The binder covers a patch on a bacterial DNA-binding response regulator made up of the exposed face of a helix, the loop that follows it and the edge of a neighbouring sheet. The middle of the patch is largely nonpolar, with charged and polar side chains around it. The binder is a 91-residue miniprotein that meets this surface with two helices. All structures and binding effects described here are computed rather than measured, and they may be mistaken.

Target sequence: MRVLVIEDNRDLQANIARFLEPDFQLDFASTGPEGLALALGHPYDVIVLDVMLPGMSGLEVCERYRQVAPRLVPILMLTARDTLDDKEAGFQAGADDYLVKPFSLRELRWRLEALARRPVPPSGRKLSRGGLTLEPESGHTQWGGRSVRLNRTEALMLRWLMEAAPEAVPATTLAQRLWGDEAPESSALRTHIYALRKALAGLGLDDAITTLRNEGYRLDAR

Starting binder: MPRRPDSFTFRIRIDLDDDDDDLFQAGLYLFVQLLQDEGLNVSIDLDDDGVLTITFSSSDNSDYVEDFKEFMKRFVKPYRRRRRRRRRRRR

A model of the two together, with the target as the first chain:
């Protein structure tokens, strides 16, 4: 597994390297511009990105990477604060997951493994449901002549919802597919569903995803 | 015109038909652009043979040249590691 770590704290870099390098191929960047250049210039399986970088912030790195990257690489954000506002900001910037500092190196490992987990590769075809189209590999999504690029987690969830429609997908099924047996707190899934709803609302699909109590989520695109 | 050399030139041959080498090139073009936006004297060129050339110069600060040299070492490391693994797989 190839992982890029964008973190200015050299002691934290060294600790991550010592714990993970026997099993992981790690590259490090200490600044936003260096991290962005490496992230674009090399094929990584996951990017670990500190929000608090000097100069160019981790949020700006994430935004710029998402605009130009040819494929969806999952991003795990590192943050100093565990507030609802900080979690929402990270997911709105396009992060696939986040981890509050200080963190266990064991927790870092299993989050990296979960993010690098891949579903069965798609046939390479666009998915369509009503006027909604999704390119699963790029996250490119269209409705009514508008478009948005989803992050990897959002694209996976939308794909599964489109494939199951008109049937609901259980919340436990979505969580299992995203994180396997080591799913984070249940609020993580709701936060990703919120982000996906906001992206679809930006296309003009304000009520595309229905929450079904005790059953899960259903796509209702027309 | 002649000055003491406070400069660094880096050259690497890439495969013009390899998607991973397209990424490598794109990453360097972005970094060069970011440095140019800060007013640094850096250029990048790719010739028809796939030789990518980067030149960084500073007439008044050799520390910038050394910093750039160290970045290039870190930036190229993942690329060279990837090429070594391709050779191992072919055996």
């Amino acid at each position: 597994m190839r992982v890029l770590v964008i973190e200015d704290n050299r002691d934290l870099q060294a600790n991550i390297a010592r714990f993970l390098e026997p099993d992981f191929q790690l590259d490090f960047a200490s600044t936003g511009p260096e991290g962005l250049a490496l992230a674009l210039g090399h094929p990584y399986d996951v990017i670990v990105l500190d929000v608090m970088l000097p100069g160019m912030s981790g949020l700006e790195v994430c935004e710029r990477y998402r605009q130009v990257a040819p494929r969806l690489v999952p991003i795990l954000m590192l943050t100093a604060r565990d507030t609802l506002d900080d979690k929402e900001a990270g997911f709105q910037a396009g992060a696939d997951d986040y981890l509050v500092k200080p963190f266990s190196l064991r927790e870092l490992r299993w989050r990296l493994e979960a993010l690098a987990r891949r579903p069965v590769p798609p046939s390479g075809r666009k998915l369509s449901r009503g006027g909604l189209t999704l390119e699963p590999e790029s996250g490119h999504t269209q409705w009514g002549g508008r478009s948005v690029r989803l992050n990897r987690t959002e694209a996976l969830m939308l794909r599964w919802l489109m494939e199951a429609a008109p049937e609901a997908v259980p919340a436990t099924t979505l969580a299992q597919r995203l994180w396997g047996d080591e799913a984070p707190e249940s609020s993580a899934l709701r936060t990703h569903i919120y982000a996906l709803r906001k992206a679809l609302a930006g296309l003009g699909l304000d009520d595309a995803i229905t929450t079904l109590r005790n059953e899960g989520y259903r796509l209702d695109a027309r | 015109m002649p000055r003491r050399p406070d400069s660094f030139t880096f050259r690497i041959r890439i495969d013009l038909d390899d998607d991973d080498d397209d990424l490598f090139q794109a990453g360097l073009y972005l970094f060069v652009q970011l440095l140019q936006d800060e007013g640094l004297n850096v250029s990048i060129d790719l010739d028809d043979d796939g030789v990518l050339t980067i030149t960084f110069s500073s007439s008044d600060n050799s520390d910038y040249v050394e910093d750039f040299k160290e970045f290039m070492k870190r930036f190229v490391k993942p690329y060279r590691r990837r090429r070594r693994r391709r050779r191992r797989r072919r055996r």

The binder's first helix lies along the target helix, which runs through P33 to G41. Its second helix crosses toward target H42 and P43 in the loop and Q25 and D27 in the sheet. Every substitution is made in the binder, and each variant is built on and compared with the baseline, the best design so far.

## Variant 1: R81K

Binder R81, in the second helix, packs against target Q25 and forms a salt bridge with target D27. Introducing R81K lowers the predicted affinity. The lysine keeps the positive charge but finds no lasting partner, which suggests that arginine's longer reach and broad guanidinium group matter here. The starting design remains the baseline.

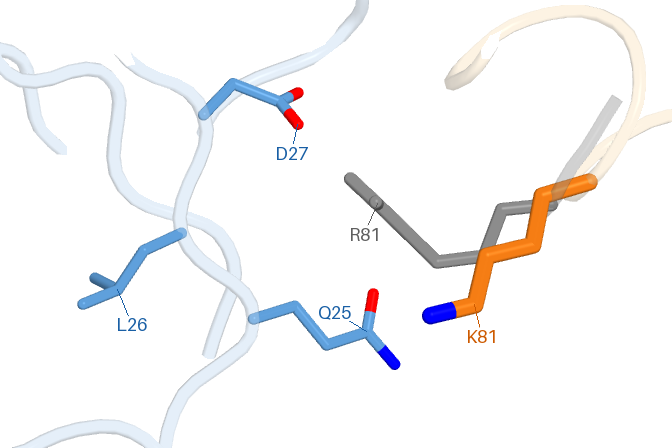
R81K near target Q25, L26 and D27, with the old side chain gray, the new one orange and target residues blue, as in all the close-ups. Throughout, dashed lines are the polar contacts of just the one model drawn; the text follows the consensus of the predictions, so the two can differ.

## Variant 2: D20E, F75L, R81F

Binder D20, in the first helix, only grazes target G41 and P43. Binder F75, in the second, rests on target A37, L38 and G41 and has a backbone hydrogen bond to H42, while R81 pairs with target D27. If this variant is tested, it should come out far behind the baseline. No reliable bound arrangement emerges. Losing both an aromatic ring at 75 and a salt bridge could explain this, but the effects cannot be separated.

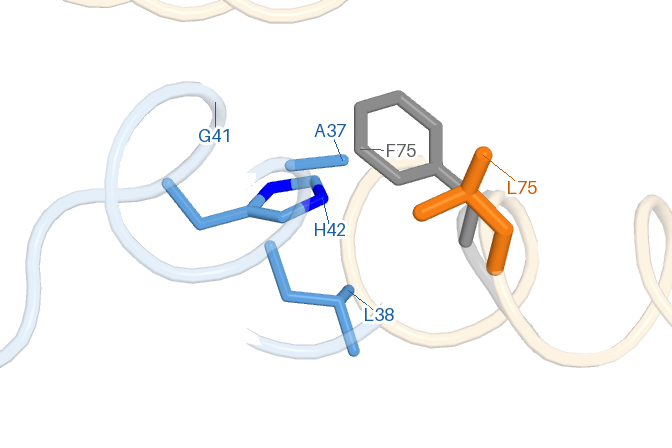
F75L beside target A37, L38, G41 and H42, with the variant laid onto the baseline's pose.

## Variant 3: F24L, P78A, R81M

Binder F24 packs against target H42 and shares a backbone hydrogen bond with G41. Binder P78 sits against target D27 and H42, and R81 reaches Q25 and D27. Set against the baseline, the variant is predicted to bind much more weakly. Its position on the target is uncertain. All three replaced residues border the loop or sheet, and methionine cannot form a salt bridge, so several losses may add up.

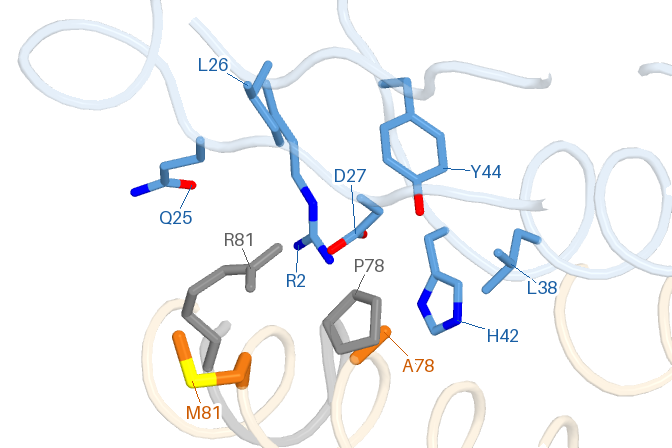
P78A and R81M among target R2, Q25, D27, H42 and their neighbours.

## Variant 4: D20H

This time binder D20, with its faint contact to target G41 and P43, changes alone. D20H is expected to lower affinity sharply. The model no longer settles on a binding mode, and the old contacts are too slight to explain why. Aspartate near the start of a helix often stabilizes it, so the cost might lie in the binder's own structure.

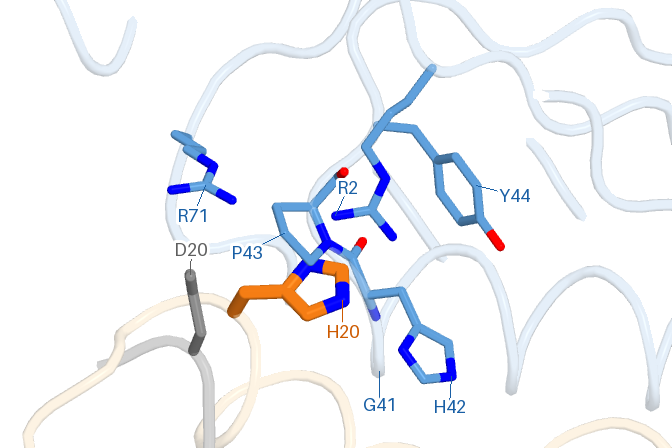
D20H near target G41, H42, P43 and R71, with the variant overlaid on the baseline's pose.

## Variant 5: L23I, R74P, F75L

Binder L23 packs against target G41 and P70, binder R74 forms a salt bridge with target E34, and F75 covers target A37, L38 and G41. Introducing these substitutions greatly lowers the predicted affinity. The complex cannot be placed with confidence. Proline removes a charge and tends to disrupt a helix, but it arrives with two other changes and cannot take the blame alone.

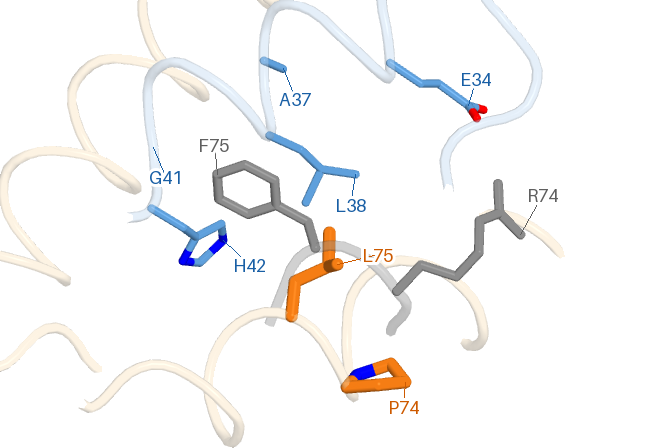
R74P and F75L opposite target E34, A37, L38, G41 and H42, superimposed on the baseline's pose.

## Variant 6: F75L

Here the only change is to binder F75, the ring lying over target A37, L38 and G41. If F75L is tested, it should fall far behind the baseline. Again there is no dependable pose. Small target residues such as alanine and glycine leave a shallow surface that a flat ring probably covers better than a branched leucine. This substitution would be enough to account for variants 2 and 5, so those say little about their other changes.

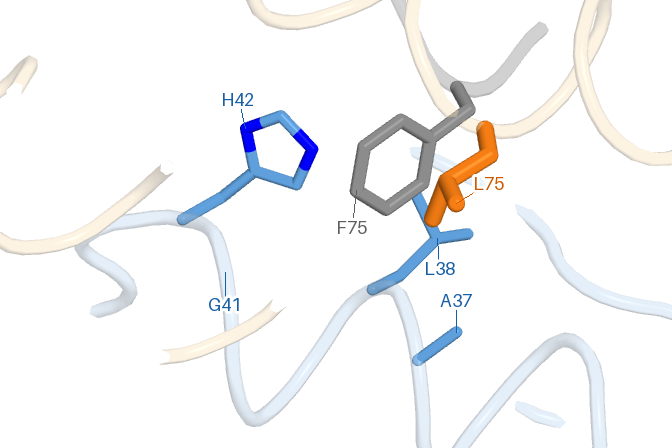
F75L against target A37, L38, G41 and H42.

## Variant 7: G27Q, P78Q, R85S

Binder G27, in the first helix, makes only glancing contact with target A37, L40 and G41. Binder P78 touches target D27 and H42, while R85 has no regular partner. Compared with the baseline, the variant's modelled binding is far inferior. It has no well-defined docking position. Glutamine may not fit where glycine faces the target helix, though the other substitutions could also contribute.

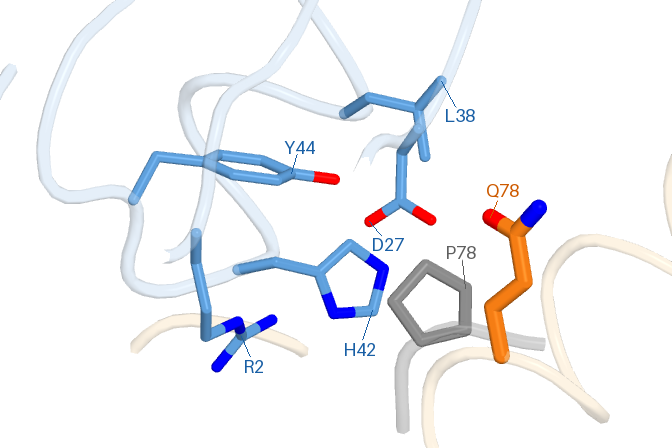
P78Q near target D27, L38, H42 and Y44, shown on the baseline's pose.

## Variant 8: F75W

Binder F75, packed between target A37, L38 and G41, now becomes the larger tryptophan. F75W is expected to reduce affinity severely. No convincing complex forms in the model. Taken with F75L, this suggests a site selective for shape, where a single six-membered ring fits and neither a smaller branched chain nor a double ring does.

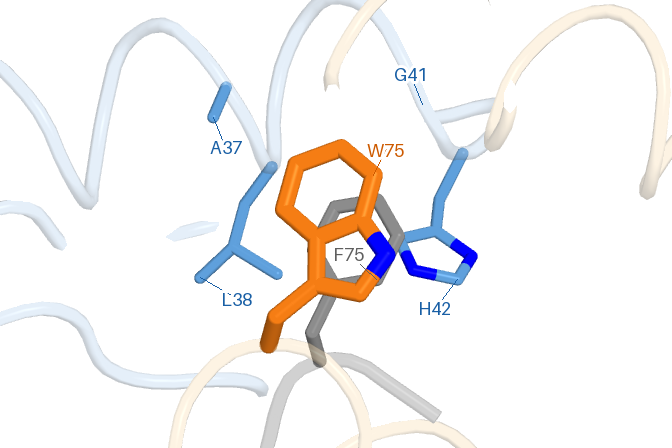
F75W beside target A37, L38, G41 and H42.

## Variant 9: G27Y

Binder G27 has no side chain and lies just within reach of target A37, L40 and G41. Introducing G27Y causes a large drop in predicted affinity. The binder's placement becomes unreliable. Glycine probably lets the two helices approach closely, leaving no room for tyrosine, and the same crowding would fit variant 7. A position with little contact is not necessarily free space.

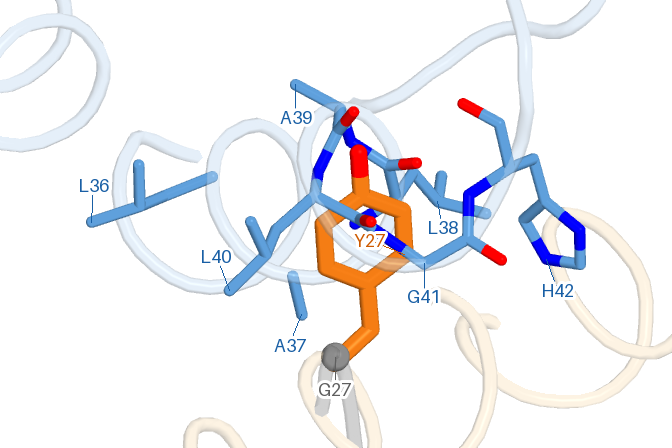
G27Y facing the target stretch from L36 to H42, with the variant laid onto the baseline's pose.

## Variant 10: L23Q

Binder L23, early in the first helix, packs against target G41 and P70. If L23Q is tested, it should come out far ahead of the baseline. The glutamine hydrogen-bonds to the backbone of target L40 and H42 and packs against G41 and H42. Where a helix ends, backbone groups are left without their usual partners, and an amide can probably satisfy them as leucine cannot. L23Q is carried forward as the new baseline.

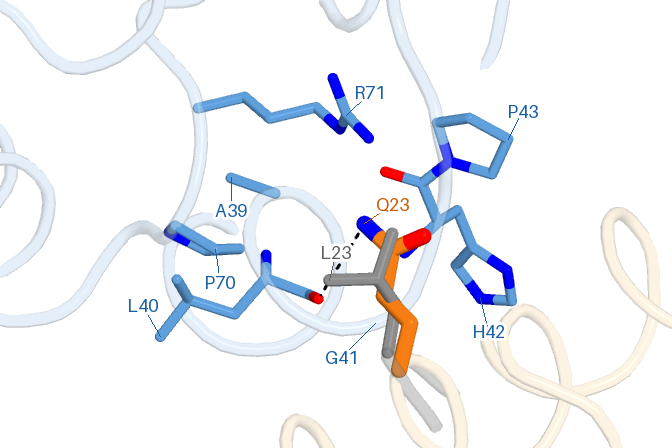
L23Q near target L40, G41, H42 and P70.

## Variant 11: P78I

Binder P78, within the second helix, lies against target D27 and H42. Set against the new baseline, P78I is indistinguishable in predicted binding. Isoleucine touches the same residues. Elsewhere, binder A26 picks up contact with target L40, and binder R81 loses its packing on Q25. Either nonpolar side chain seems able to fill the spot, and the baseline is unchanged.

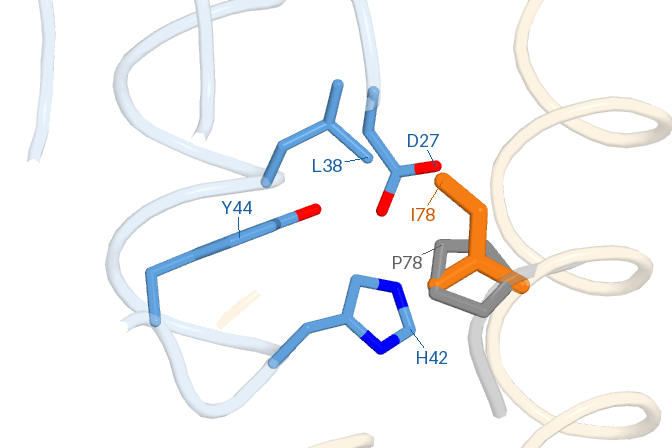
P78I next to target D27, L38, H42 and Y44.

## Variant 12: F31I, P78L, R82L

Binder F31, in the first helix, covers target P33, E34 and A37. In the second helix, P78 meets target D27 and H42, and R82 hydrogen-bonds to H42 while packing against it and P43. Together, these substitutions are expected to lower affinity greatly. No trustworthy pose remains. Since position 78 accepts isoleucine, the lost ring at 31 or the lost arginine at 82 seems a likelier cause, but neither is isolated.

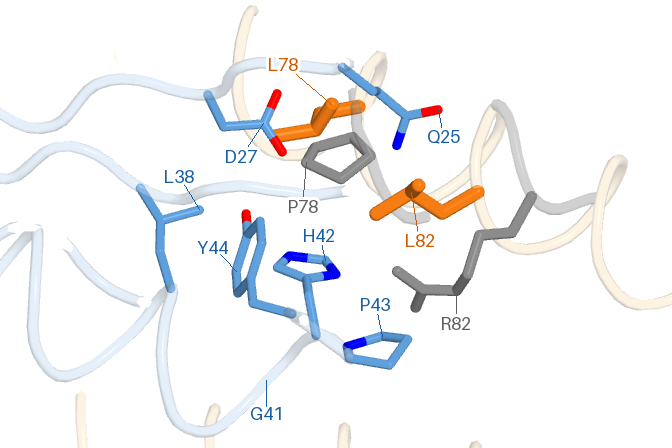
P78L and R82L near target D27, H42 and P43, overlaid on the baseline's pose.

## Variant 13: G27I, E38Y, F71M

Binder G27 skims target A37, L40 and G41, binder E38 has no consistent contact, and binder F71, in the second helix, packs against target E34. Introducing the three substitutions lowers the predicted affinity by a wide margin. The binding mode is left unresolved. Crowding at 27 would agree with G27Y, although losing the ring at 71 may also matter.

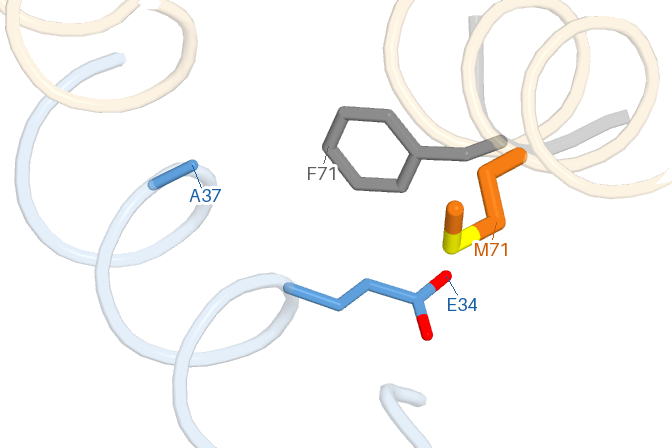
F71M near target E34 and A37, superimposed on the baseline's pose.

## Variant 14: D37E, P78I, Y79H

Binder D37, late in the first helix, has no stable partner on the target. Binder P78 packs against target D27 and H42, and Y79 just brushes H42. If this variant is tested, it should come out ahead of the baseline.

Binder E37 now forms a salt bridge with target R64, while I78 and H79 touch much what their predecessors did. Binder A26 gains contact with target L40, but F75 loses its packing on target G41, R81 its packing on Q25, and R82 its hydrogen bond to H42. Glutamate's extra reach is a plausible source of the gain, given that P78I alone was neutral, but a contribution from Y79H or the combination cannot be excluded. All three substitutions enter the baseline.

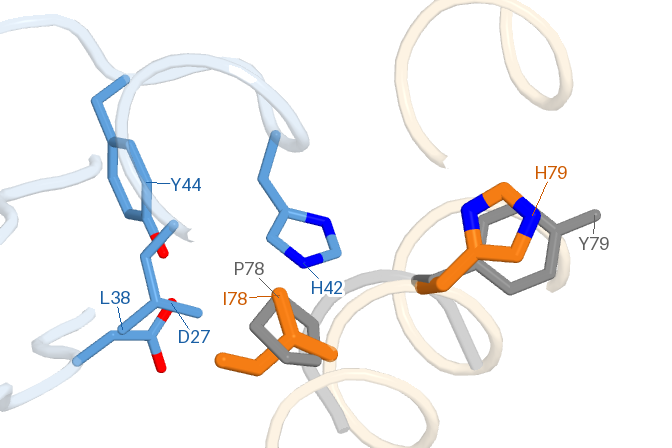
P78I and Y79H beside target D27, L38, H42 and Y44.

## Variant 15: E37R

Binder E37 forms the salt bridge with target R64. Against the updated baseline, the computed binding of E37R is inferior. The arginine puts a positive charge close to R64, likely turning attraction into repulsion. This supports the value of an acidic residue here, and E37 stays.

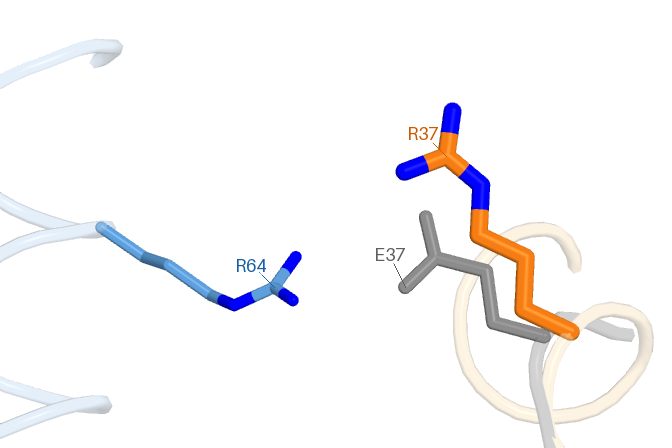
E37R opposite target R64.

## Variant 16: Q23N, L35V, F75Y

Binder Q23 hydrogen-bonds to the backbone of target L40 and packs against G41 and H42. Binder L35 lightly touches target P33, and F75 rests on A37, L38 and H42, with a backbone hydrogen bond to H42. These substitutions are expected to lower affinity. N23 keeps only the contact with G41, and V35 has no steady contact. Y75 preserves the packing, consistent with a preference for a single ring, but not the hydrogen bond. Binder R82 also comes near target R2, a like charge. Asparagine may be too short to reach the backbone, though its share of the loss is unknown.

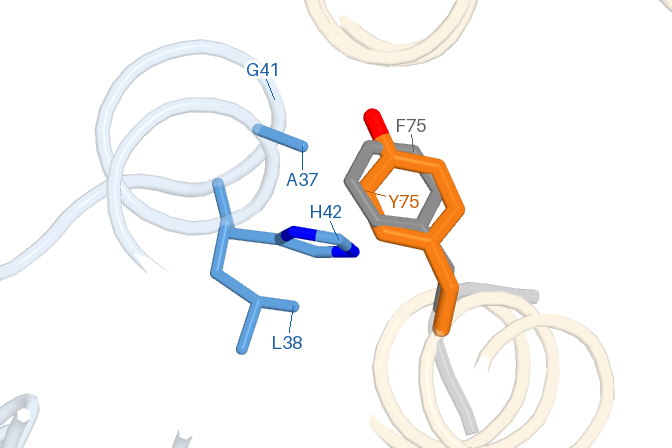
F75Y against target A37, L38, G41 and H42.

## Variant 17: L30I, L35D, R85P

Binder L30 packs against target L36 and L40, L35 grazes target P33, and R85 sits near the like-charged target R2. Introducing this set lowers the predicted affinity steeply. I30 keeps the same partners, while D35 and P85 have none. Binder Q23 and F75 gain packing on target P43 and G41 respectively, but A26 loses target L40, L34 loses target L36, and the salt bridge between binder E37 and target R64 breaks. Binder R82 again approaches target R2. The first helix seems to sit differently, perhaps because of a charge at 35 or the new branching at 30.

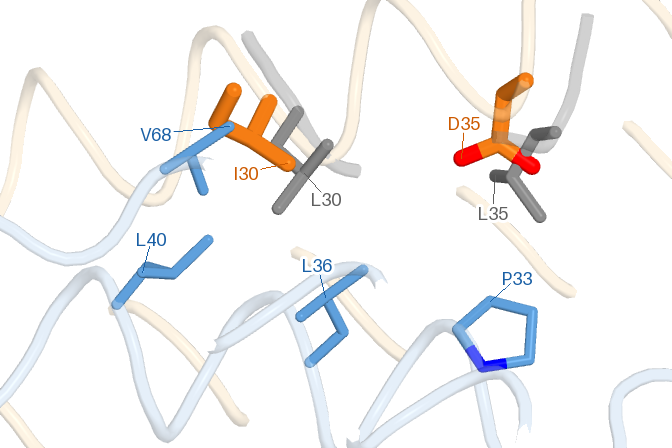
L30I and L35D near target P33, L36, L40 and V68.

## Variant 18: R85E

Binder R85, toward the end of the second helix, lies close to the positive charge of target R2. If R85E is tested, it should finish level with the baseline. The glutamate hydrogen-bonds to target Q25, but binder R82 now lies near R2. One repulsion may simply replace another, or this exposed edge may contribute little. The substitution is not kept.

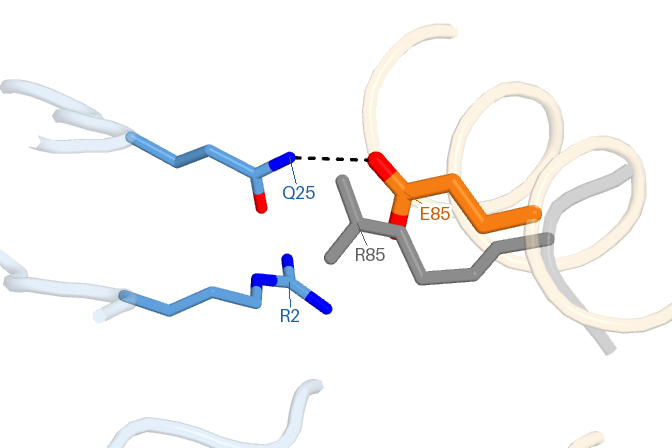
R85E near target R2 and Q25.

## What the target asks of a binder

The best design is variant 14, carrying L23Q, D37E, P78I and Y79H. Its modelled interface is confident, and it is predicted to bind far better than the starting design.

Final binder: MPRRPDSFTFRIRIDLDDDDDDQFQAGLYLFVQLLQEEGLNVSIDLDDDGVLTITFSSSDNSDYVEDFKEFMKRFVKIHRRRRRRRRRRRR

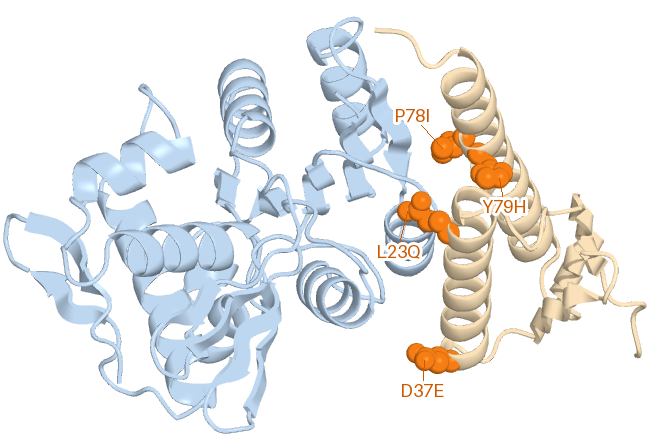
The whole final complex, with the target pale blue, the binder pale orange and the side chains that differ from the start as orange spheres.

The predictions favor a close-fitting nonpolar centre. Binder A26, L30, F31 and L34 cover target P33, L36, A37 and L40, with F71 alongside on E34, A37 and L38, although none of these binder positions was varied alone. The evidence is firmer for phenylalanine at binder position 75, over target A37, L38 and H42, and for glycine at 27, where the helices appear to need a close approach.

Around that centre, the predictions favor polar side chains with enough reach: glutamine at binder position 23 for the backbone at the end of the target helix, and glutamate at 37 for target R64. Arginine is preferred to lysine at 81 in the starting design, though it is not among the final design's main contacts, and aspartate at 20 is best left alone. Position 78 accepts proline or isoleucine, and 85 either arginine or glutamate. The changes to avoid, according to these models, are bulk at 27, leucine or tryptophan at 75, histidine at 20 and a positive charge facing target R64.